User: What is the target, and where does the binder sit?

Expert: The target is L-xylulose reductase, an enzyme that reduces L-xylulose to xylitol. The site is formed largely by loops and mixes exposed backbone, hydrophobic patches and charged side chains.

User: Here are the target and the starting design, a helical minibinder of 67 residues.

Target: MELGLQGRRALVTGAGKGIGRGTVQALHAAGARVVAVSRTQADLDSLVRECPGIEPVCVDLGNWEATERALGSVGPVDLLVNNAGVALLQPFLEVTKEACDTSFNVNLRAVIQVSQIVAGGLIARGVPGAIVNVSSQASQRAVTNHSVYCSTKGALDMLTKVMALELGPHKIRVNAVNPTVVMTPMGQANWSDPHKAKTMLDRIPLGKFAEVEHVVDAILFLLSDRSGMTTGSTMPVDGGFLAT

Starting binder: MRLTEEEFELIADAVEYREDDPDGFMNAMYFLDDYDDDDARLLRRYMQAGDVEGVEELARELYEASR

Predicted structure:
Amino acid sequence: MELGLQGRRALVTGAGKGIGRGTVQALHAAGARVVAVSRTQADLDSLVRECPGIEPVCVDLGNWEATERALGSVGPVDLLVNNAGVALLQPFLEVTKEACDTSFNVNLRAVIQVSQIVAGGLIARGVPGAIVNVSSQASQRAVTNHSVYCSTKGALDMLTKVMALELGPHKIRVNAVNPTVVMTPMGQANWSDPHKAKTMLDRIPLGKFAEVEHVVDAILFLLSDRSGMTTGSTMPVDGGFLAT
Amino acid sequence: MRLTEEEFELIADAVEYREDDPDGFMNAMYFLDDYDDDDARLLRRYMQAGDVEGVEELARELYEASR
Repeated sequence: MELGLQGRRALVTGAGKGIGRGTVQALHAAGARVVAVSRTQADLDSLVRECPGIEPVCVDLGNWEATERALGSVGPVDLLVNNAGVALLQPFLEVTKEACDTSFNVNLRAVIQVSQIVAGGLIARGVPGAIVNVSSQASQRAVTNHSVYCSTKGALDMLTKVMALELGPHKIRVNAVNPTVVMTPMGQANWSDPHKAKTMLDRIPLGKFAEVEHVVDAILFLLSDRSGMTTGSTMPVDGGFLAT
Repeated sequence: MRLTEEEFELIADAVEYREDDPDGFMNAMYFLDDYDDDDARLLRRYMQAGDVEGVEELARELYEASR
């Protein structure tokens, strides 16, 4: 593979399922060393069996002190994927303090803390690096019952730009990916009705939902030196949804 | 509302792994939005609260009632 990821060391948050798990698997297949971070030990155990040699770290990223202890000693990391996140969906007038706090702690504050640890290590070693934040089309398009989720992802897009501005002098690139609806097993059940699927797909120029692999491919490109002049971007992986 | 065995398992997984797979969780919420009975409303409330035990117990009851 020409992405040049062999021998690089990557850290992936939210690594137990979905985009995060797919990213770990693709990085491992590309010859990278991977630190896989999840709060779910069982998912990490299964991932280690599938991808021998990855380094599991079980921690709740919503807990600042636990994160500092778990990640402060992982050693040098060149590449970071901030994928952990929650989507606690509530009508705006029913948003709870707890859902709001949890969402900001995981979707935004954890990104700041983990990125400080990784970027700080890169700067101390004087070596280049790359960070990809997994955002969403919801950072730019309002969705009913998503007020907190949309807010955290909108903030994440702006954080991406500020990180690129401040970390660029240290040869650290920072980008986001912004997927549309990503097809999961539950998504296959939900979207199996052609009439229901059509109401969303009519808004997507390519006429289909994103698959995990579509997002993973964009992430790997943005981690790689093939995107060496790309920083501060928020890259849609949305079939054109945000263009309409 | 009724749940197939597959739907029950997918909903339970969506809640348990919601922090690693928010897309799965959102798709589960979209699935439940098609239903407007009292069971669906209660299940959505448990999911919105992150109440893993409540979701698993109610989803299992809805699956078993459909057998």

How should I read the comparisons?

Expert: Each variant is made from the best design so far, the incumbent, and compared with it. All structures and binding changes are computational predictions, not observations.

User: What does Y17F do in the binder's first helix?

Expert: It is predicted to be tolerated, and the starting design remains the incumbent. Either ring rests against target K17, T40 and D43, suggesting that the tyrosine hydroxyl adds little.

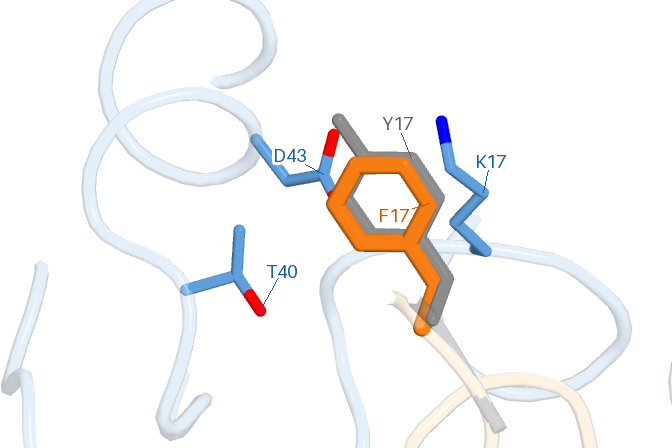
Y17F is shown beside target K17, T40 and D43, with the old side chain gray, the new one orange and target residues blue. In every panel, a dashed line is a polar contact in that particular model; the text goes by what most predictions agree on, which may be fewer bonds.

User: And D23F, in the second helix?

Expert: Predicted binding is stronger, so this variant becomes the incumbent. Aspartate touches only target V182, whereas phenylalanine also reaches I19 and P179. A nonpolar ring probably suits these hydrophobic neighbors better than a carboxylate, which is costly to remove from water. The backbone of binder D20 also gains a hydrogen bond to target N83.

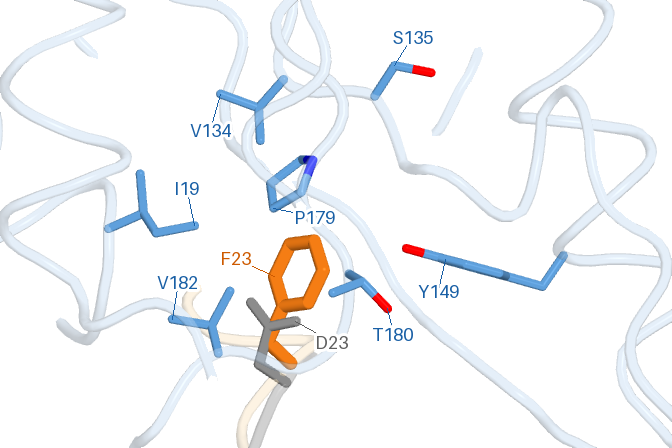
D23F is shown among target residues including I19, P179 and V182.

User: What about N27L, a turn further along?

Expert: It is predicted to be severely damaging and is not kept. Asparagine hydrogen-bonds to target T184, W191 and the backbone of V182, while lying against M186 and G187. Leucine is similar in size, but its side chain cannot make those bonds, which is the likely cause. The variant cannot be placed reliably on the target, so its new contacts are unknown.

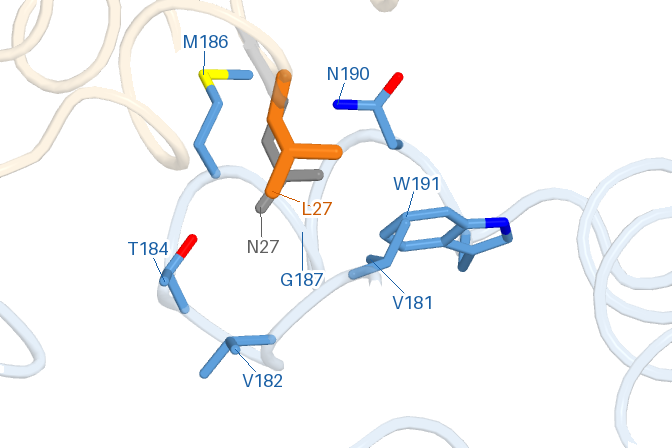
N27L appears with target V182, T184, M186, G187 and W191.

User: How does F25Q fare in the same helix?

Expert: This substitution is expected to hurt, so phenylalanine stays. Its ring lies against target A87 and L88. Glutamine trades that packing for a hydrogen bond to the A87 backbone, and binder Q48 gains contact with target Q90. The hydrophobic contact seems to be worth more than these gains.

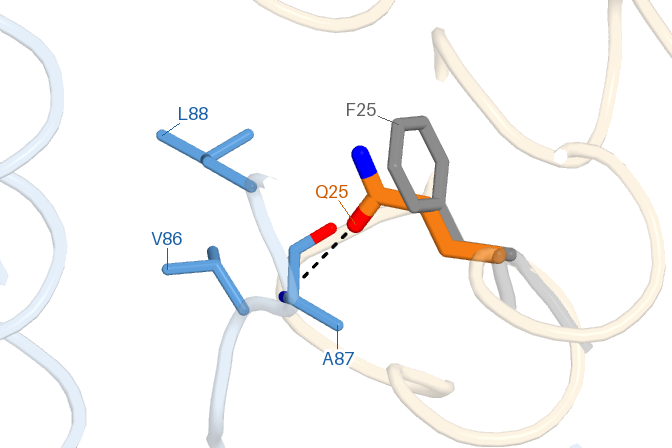
F25Q is shown next to target V86, A87 and L88.

User: What happens with the charge reversal E19K in the first helix?

Expert: Predicted binding is weaker, and the incumbent stands. Glutamate forms a salt bridge with target R39 but sits near the negative D60. Lysine reverses this, pairing with D60 while facing the positive R39; its backbone bond to target G85 survives. Binder D20 also loses its contact with target K17 and its bond to N83. The R39 pairing may be the more valuable, though those neighboring losses could contribute.

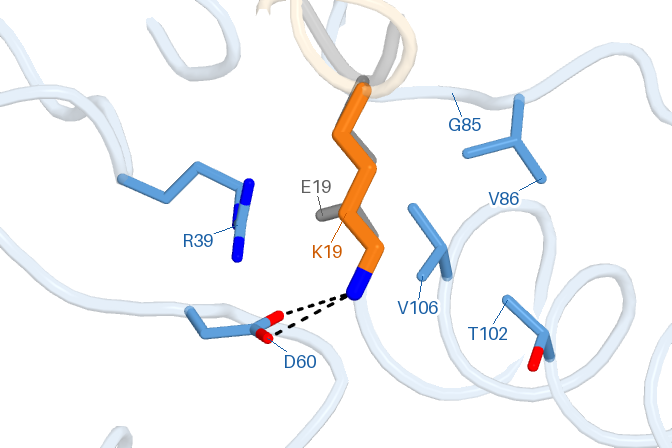
E19K is drawn with target R39, D60, G85, V86 and V106.

User: What about G24E and M29Q together, both in the second helix?

Expert: The pair is predicted to be advantageous, and both join D23F in the incumbent. Glycine only grazes target T184 and M186, while glutamate fits against T184, P185 and M186, hydrogen-bonding to T184 and the M186 backbone. Glutamine keeps methionine's contact with target L89 and adds hydrogen bonds to the backbones of A87 and L89.

Elsewhere, binder I11 reaches target M186, and binder R18 and F25 reach target V86, though binder D20 stops packing against target G16. Both substitutions plausibly satisfy polar groups on the target's loops, but their contributions cannot be separated.

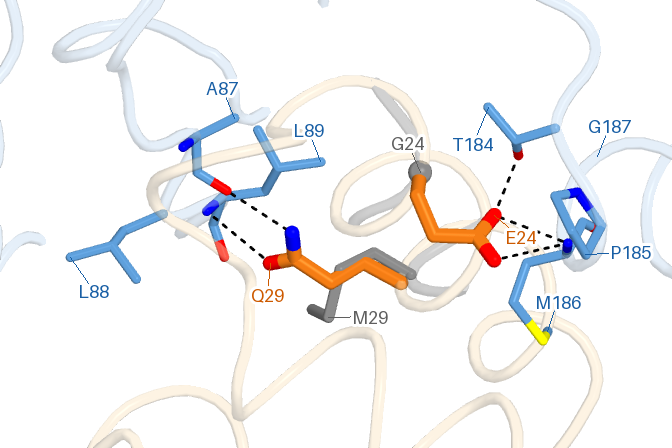
G24E and M29Q are shown with target A87, L89, T184, P185 and M186.

User: Does E16R in the first helix change anything?

Expert: Predicted binding is about the same, so it is not carried forward. Glutamate touches target T40, and arginine hardly reaches it. That contact appears to matter little.

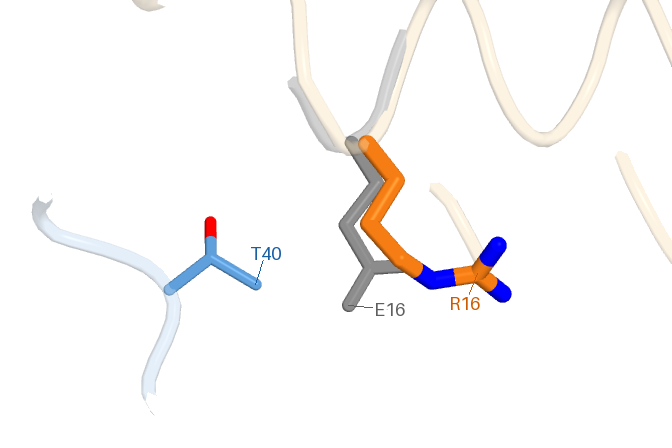
E16R is shown beside target T40.

User: And D20T in the first helix, combined with Q29V in the second?

Expert: Together they are expected to reduce affinity sharply, and neither is kept. Aspartate hydrogen-bonds to target S38 and the G16 backbone, and through its own backbone to N83. Threonine merely rests against target G16 and K17. Valine still touches target L89 but gives up glutamine's bonds to that loop, and binder E19 loses its backbone bond to target G85. Lost hydrogen bonding is a likely explanation, although neither substitution can be blamed alone.

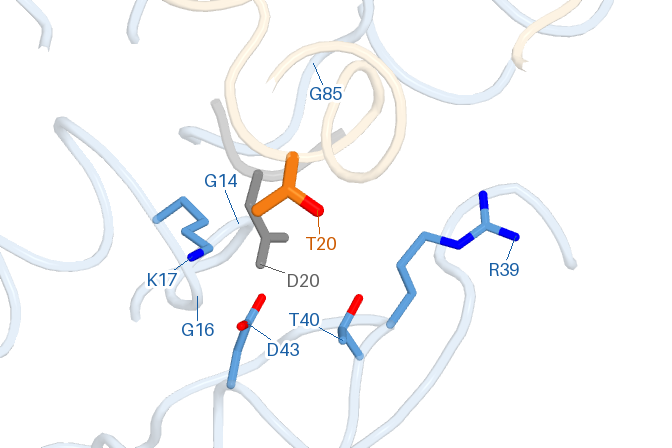
D20T appears with target residues including G14, G16, K17 and D43.

User: What does R18Y do in the first helix?

Expert: Predicted binding is much weaker, so arginine stays. Tyrosine retains arginine's contact with target V86 and adds L88, while binder F25 loses its hold on both. Binder Q48 also rearranges against target L89 and Q90. The new ring may compete with binder F25, but the contacts do not clearly explain so large a loss.

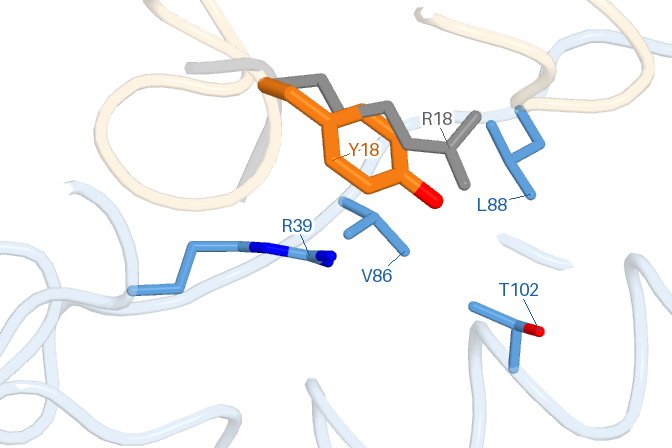
R18Y is drawn with target R39, V86, L88 and T102.

User: Back at binder position 17, what about Y17S?

Expert: It is expected to enhance affinity and enters the incumbent. Tyrosine simply lies against target K17, T40 and D43, whereas serine hydrogen-bonds to K17 and D43 and still touches K17. Binder D20 also regains its packing against target G16. Since phenylalanine makes no real difference here, the benefit probably comes from a short side chain placing its hydroxyl where these charged neighbors can use it.

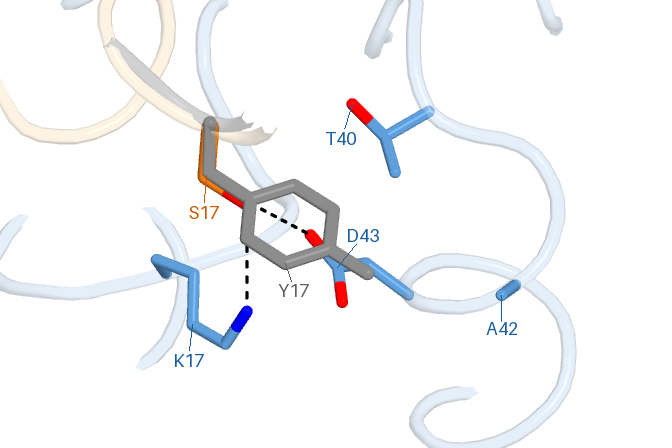
Y17S is shown with target K17, T40, A42 and D43.

User: How does R18P fare alongside Y30L in the second helix?

Expert: The combination is predicted to be highly damaging, leaving the incumbent in place. Proline scarcely reaches target V86, which arginine contacts. Leucine keeps tyrosine's contact with target L89 and its backbone bond to K196, but loses the packing against H146 and W191 and the hydrogen bond to H146. Binder S17 also loses its bond to target K17. This variant alone cannot show which substitution is responsible.

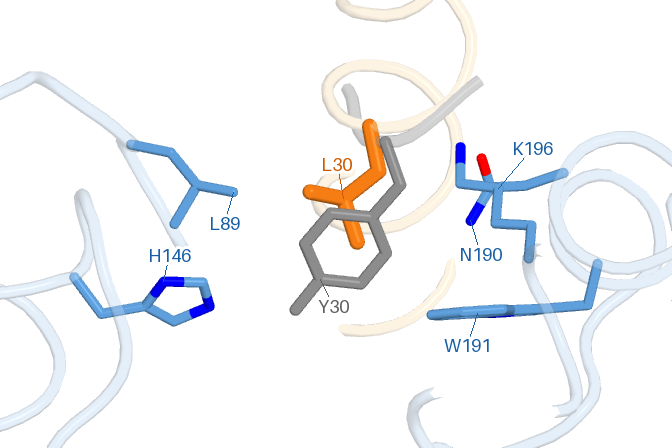
Y30L appears with target L89, H146, N190, W191 and K196.

User: What about R18P by itself?

Expert: It is expected to hurt greatly and is discarded, so proline alone suffices for a large loss. Its contact with target V86 again fades, binder S17 loses its bond to target K17, and binder E16 and E19 stop packing against target T40 and R39, respectively. A new salt bridge from binder D13 to target K17 and a bond from binder S17 to target T40 do not compensate. Proline restricts the backbone and lacks an amide hydrogen, so it may distort this part of the helix.

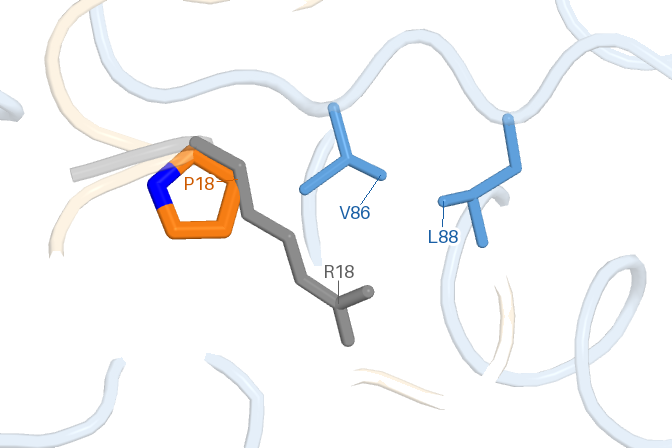
R18P is shown beside target V86 and L88.

User: And P22A, at the start of the second helix?

Expert: Little change in affinity is expected, and proline stays. It touches target G85 and V86, while alanine touches only V86. The ring's extra contact seems dispensable.

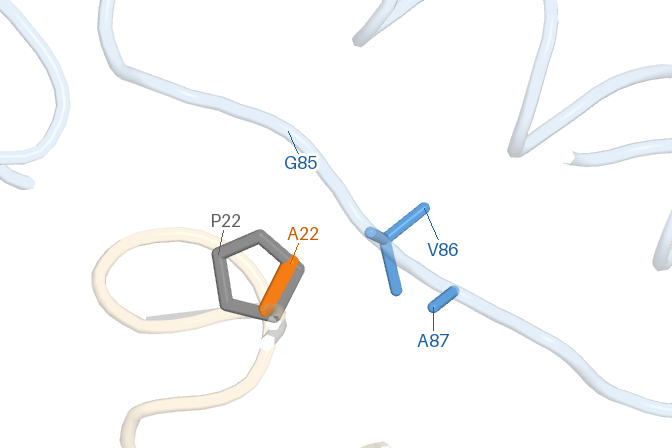
P22A is drawn with target G85, V86 and A87.

User: What does M26E do in that helix?

Expert: It is predicted to be tolerated, without displacing the incumbent. Methionine nestles against target A87, L89 and Y149; glutamate instead hydrogen-bonds to target H146. Binder Y30 loses its own bond to target H146 and its contact with L89. The gain and losses may roughly cancel.

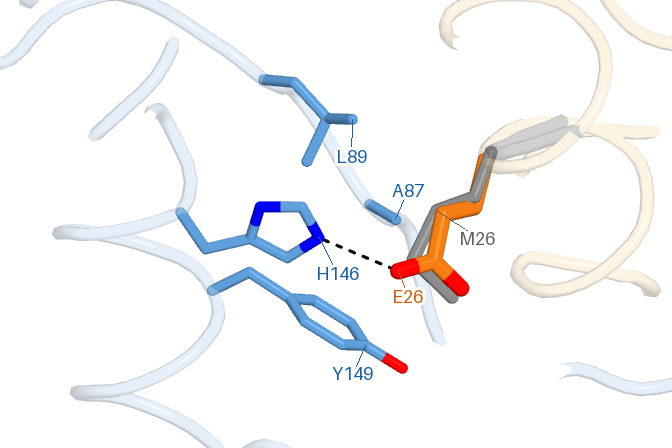
M26E is shown among target A87, L89, H146 and Y149.

User: What if M26E is combined with Y30L?

Expert: Predicted binding is essentially unchanged, and neither is adopted. Glutamate again swaps methionine's packing for a bond to target H146. Leucine retains the contacts with target L89 and K196 but not those with H146 and W191. The aromatic ring thus appears unnecessary, at least beside binder E26, which fits proline being the main problem in the R18P and Y30L pair.

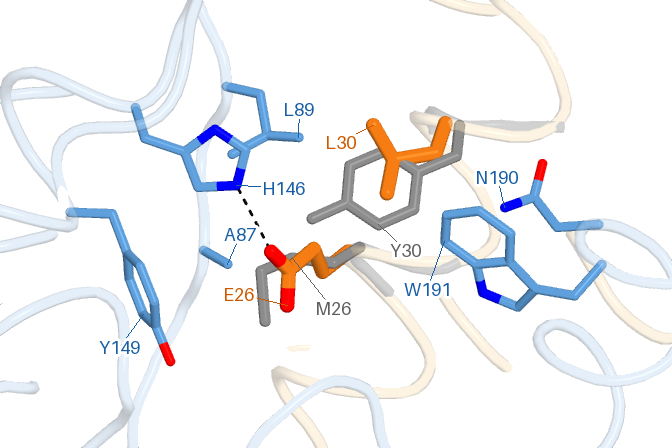
M26E and Y30L appear with target A87, L89, H146, Y149, N190 and W191.

User: Which design is best overall?

Expert: The incumbent carrying Y17S, D23F, G24E and M29Q. Its predicted binding is much stronger than the starting design's, and its interface is modelled with confidence.

Final binder: MRLTEEEFELIADAVESREDDPFEFMNAQYFLDDYDDDDARLLRRYMQAGDVEGVEELARELYEASR

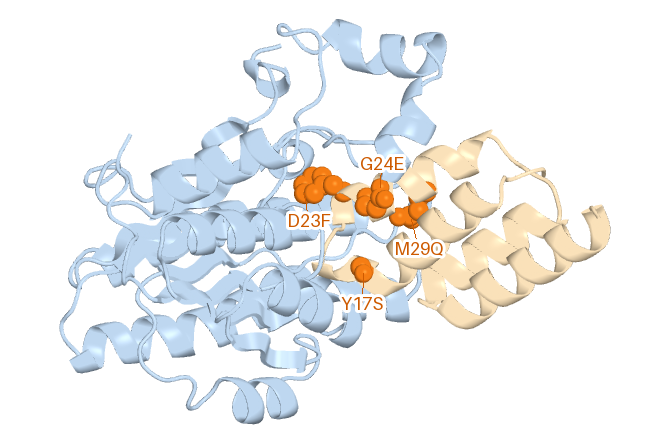
The whole final complex is shown with the target pale blue, the binder pale orange and the side chains that differ from the start as orange spheres.

User: What does this target want from a binder?

Expert: The predictions favor hydrophobic rings at binder positions 23 and 25, the former against target I19, P179 and V182, the latter along target V86, A87 and L88. They also favor well-placed hydrogen bonds: asparagine at binder 27 for target V182, T184 and W191, and serine at binder 17 for target K17 and D43. Binder D20, E24 and Q29 extend this bonding to the target's loop backbones, though their support comes only from paired substitutions. Glutamate is preferred at binder 19, facing target R39, and arginine at binder 18, beside target V86.

Binder positions 16, 22 and 26 accept the substitutions tried, as does 30 alongside M26E. The predictions argue against leucine at binder 27, glutamine at 25, lysine at 19, tyrosine or proline at 18, and D20T combined with Q29V.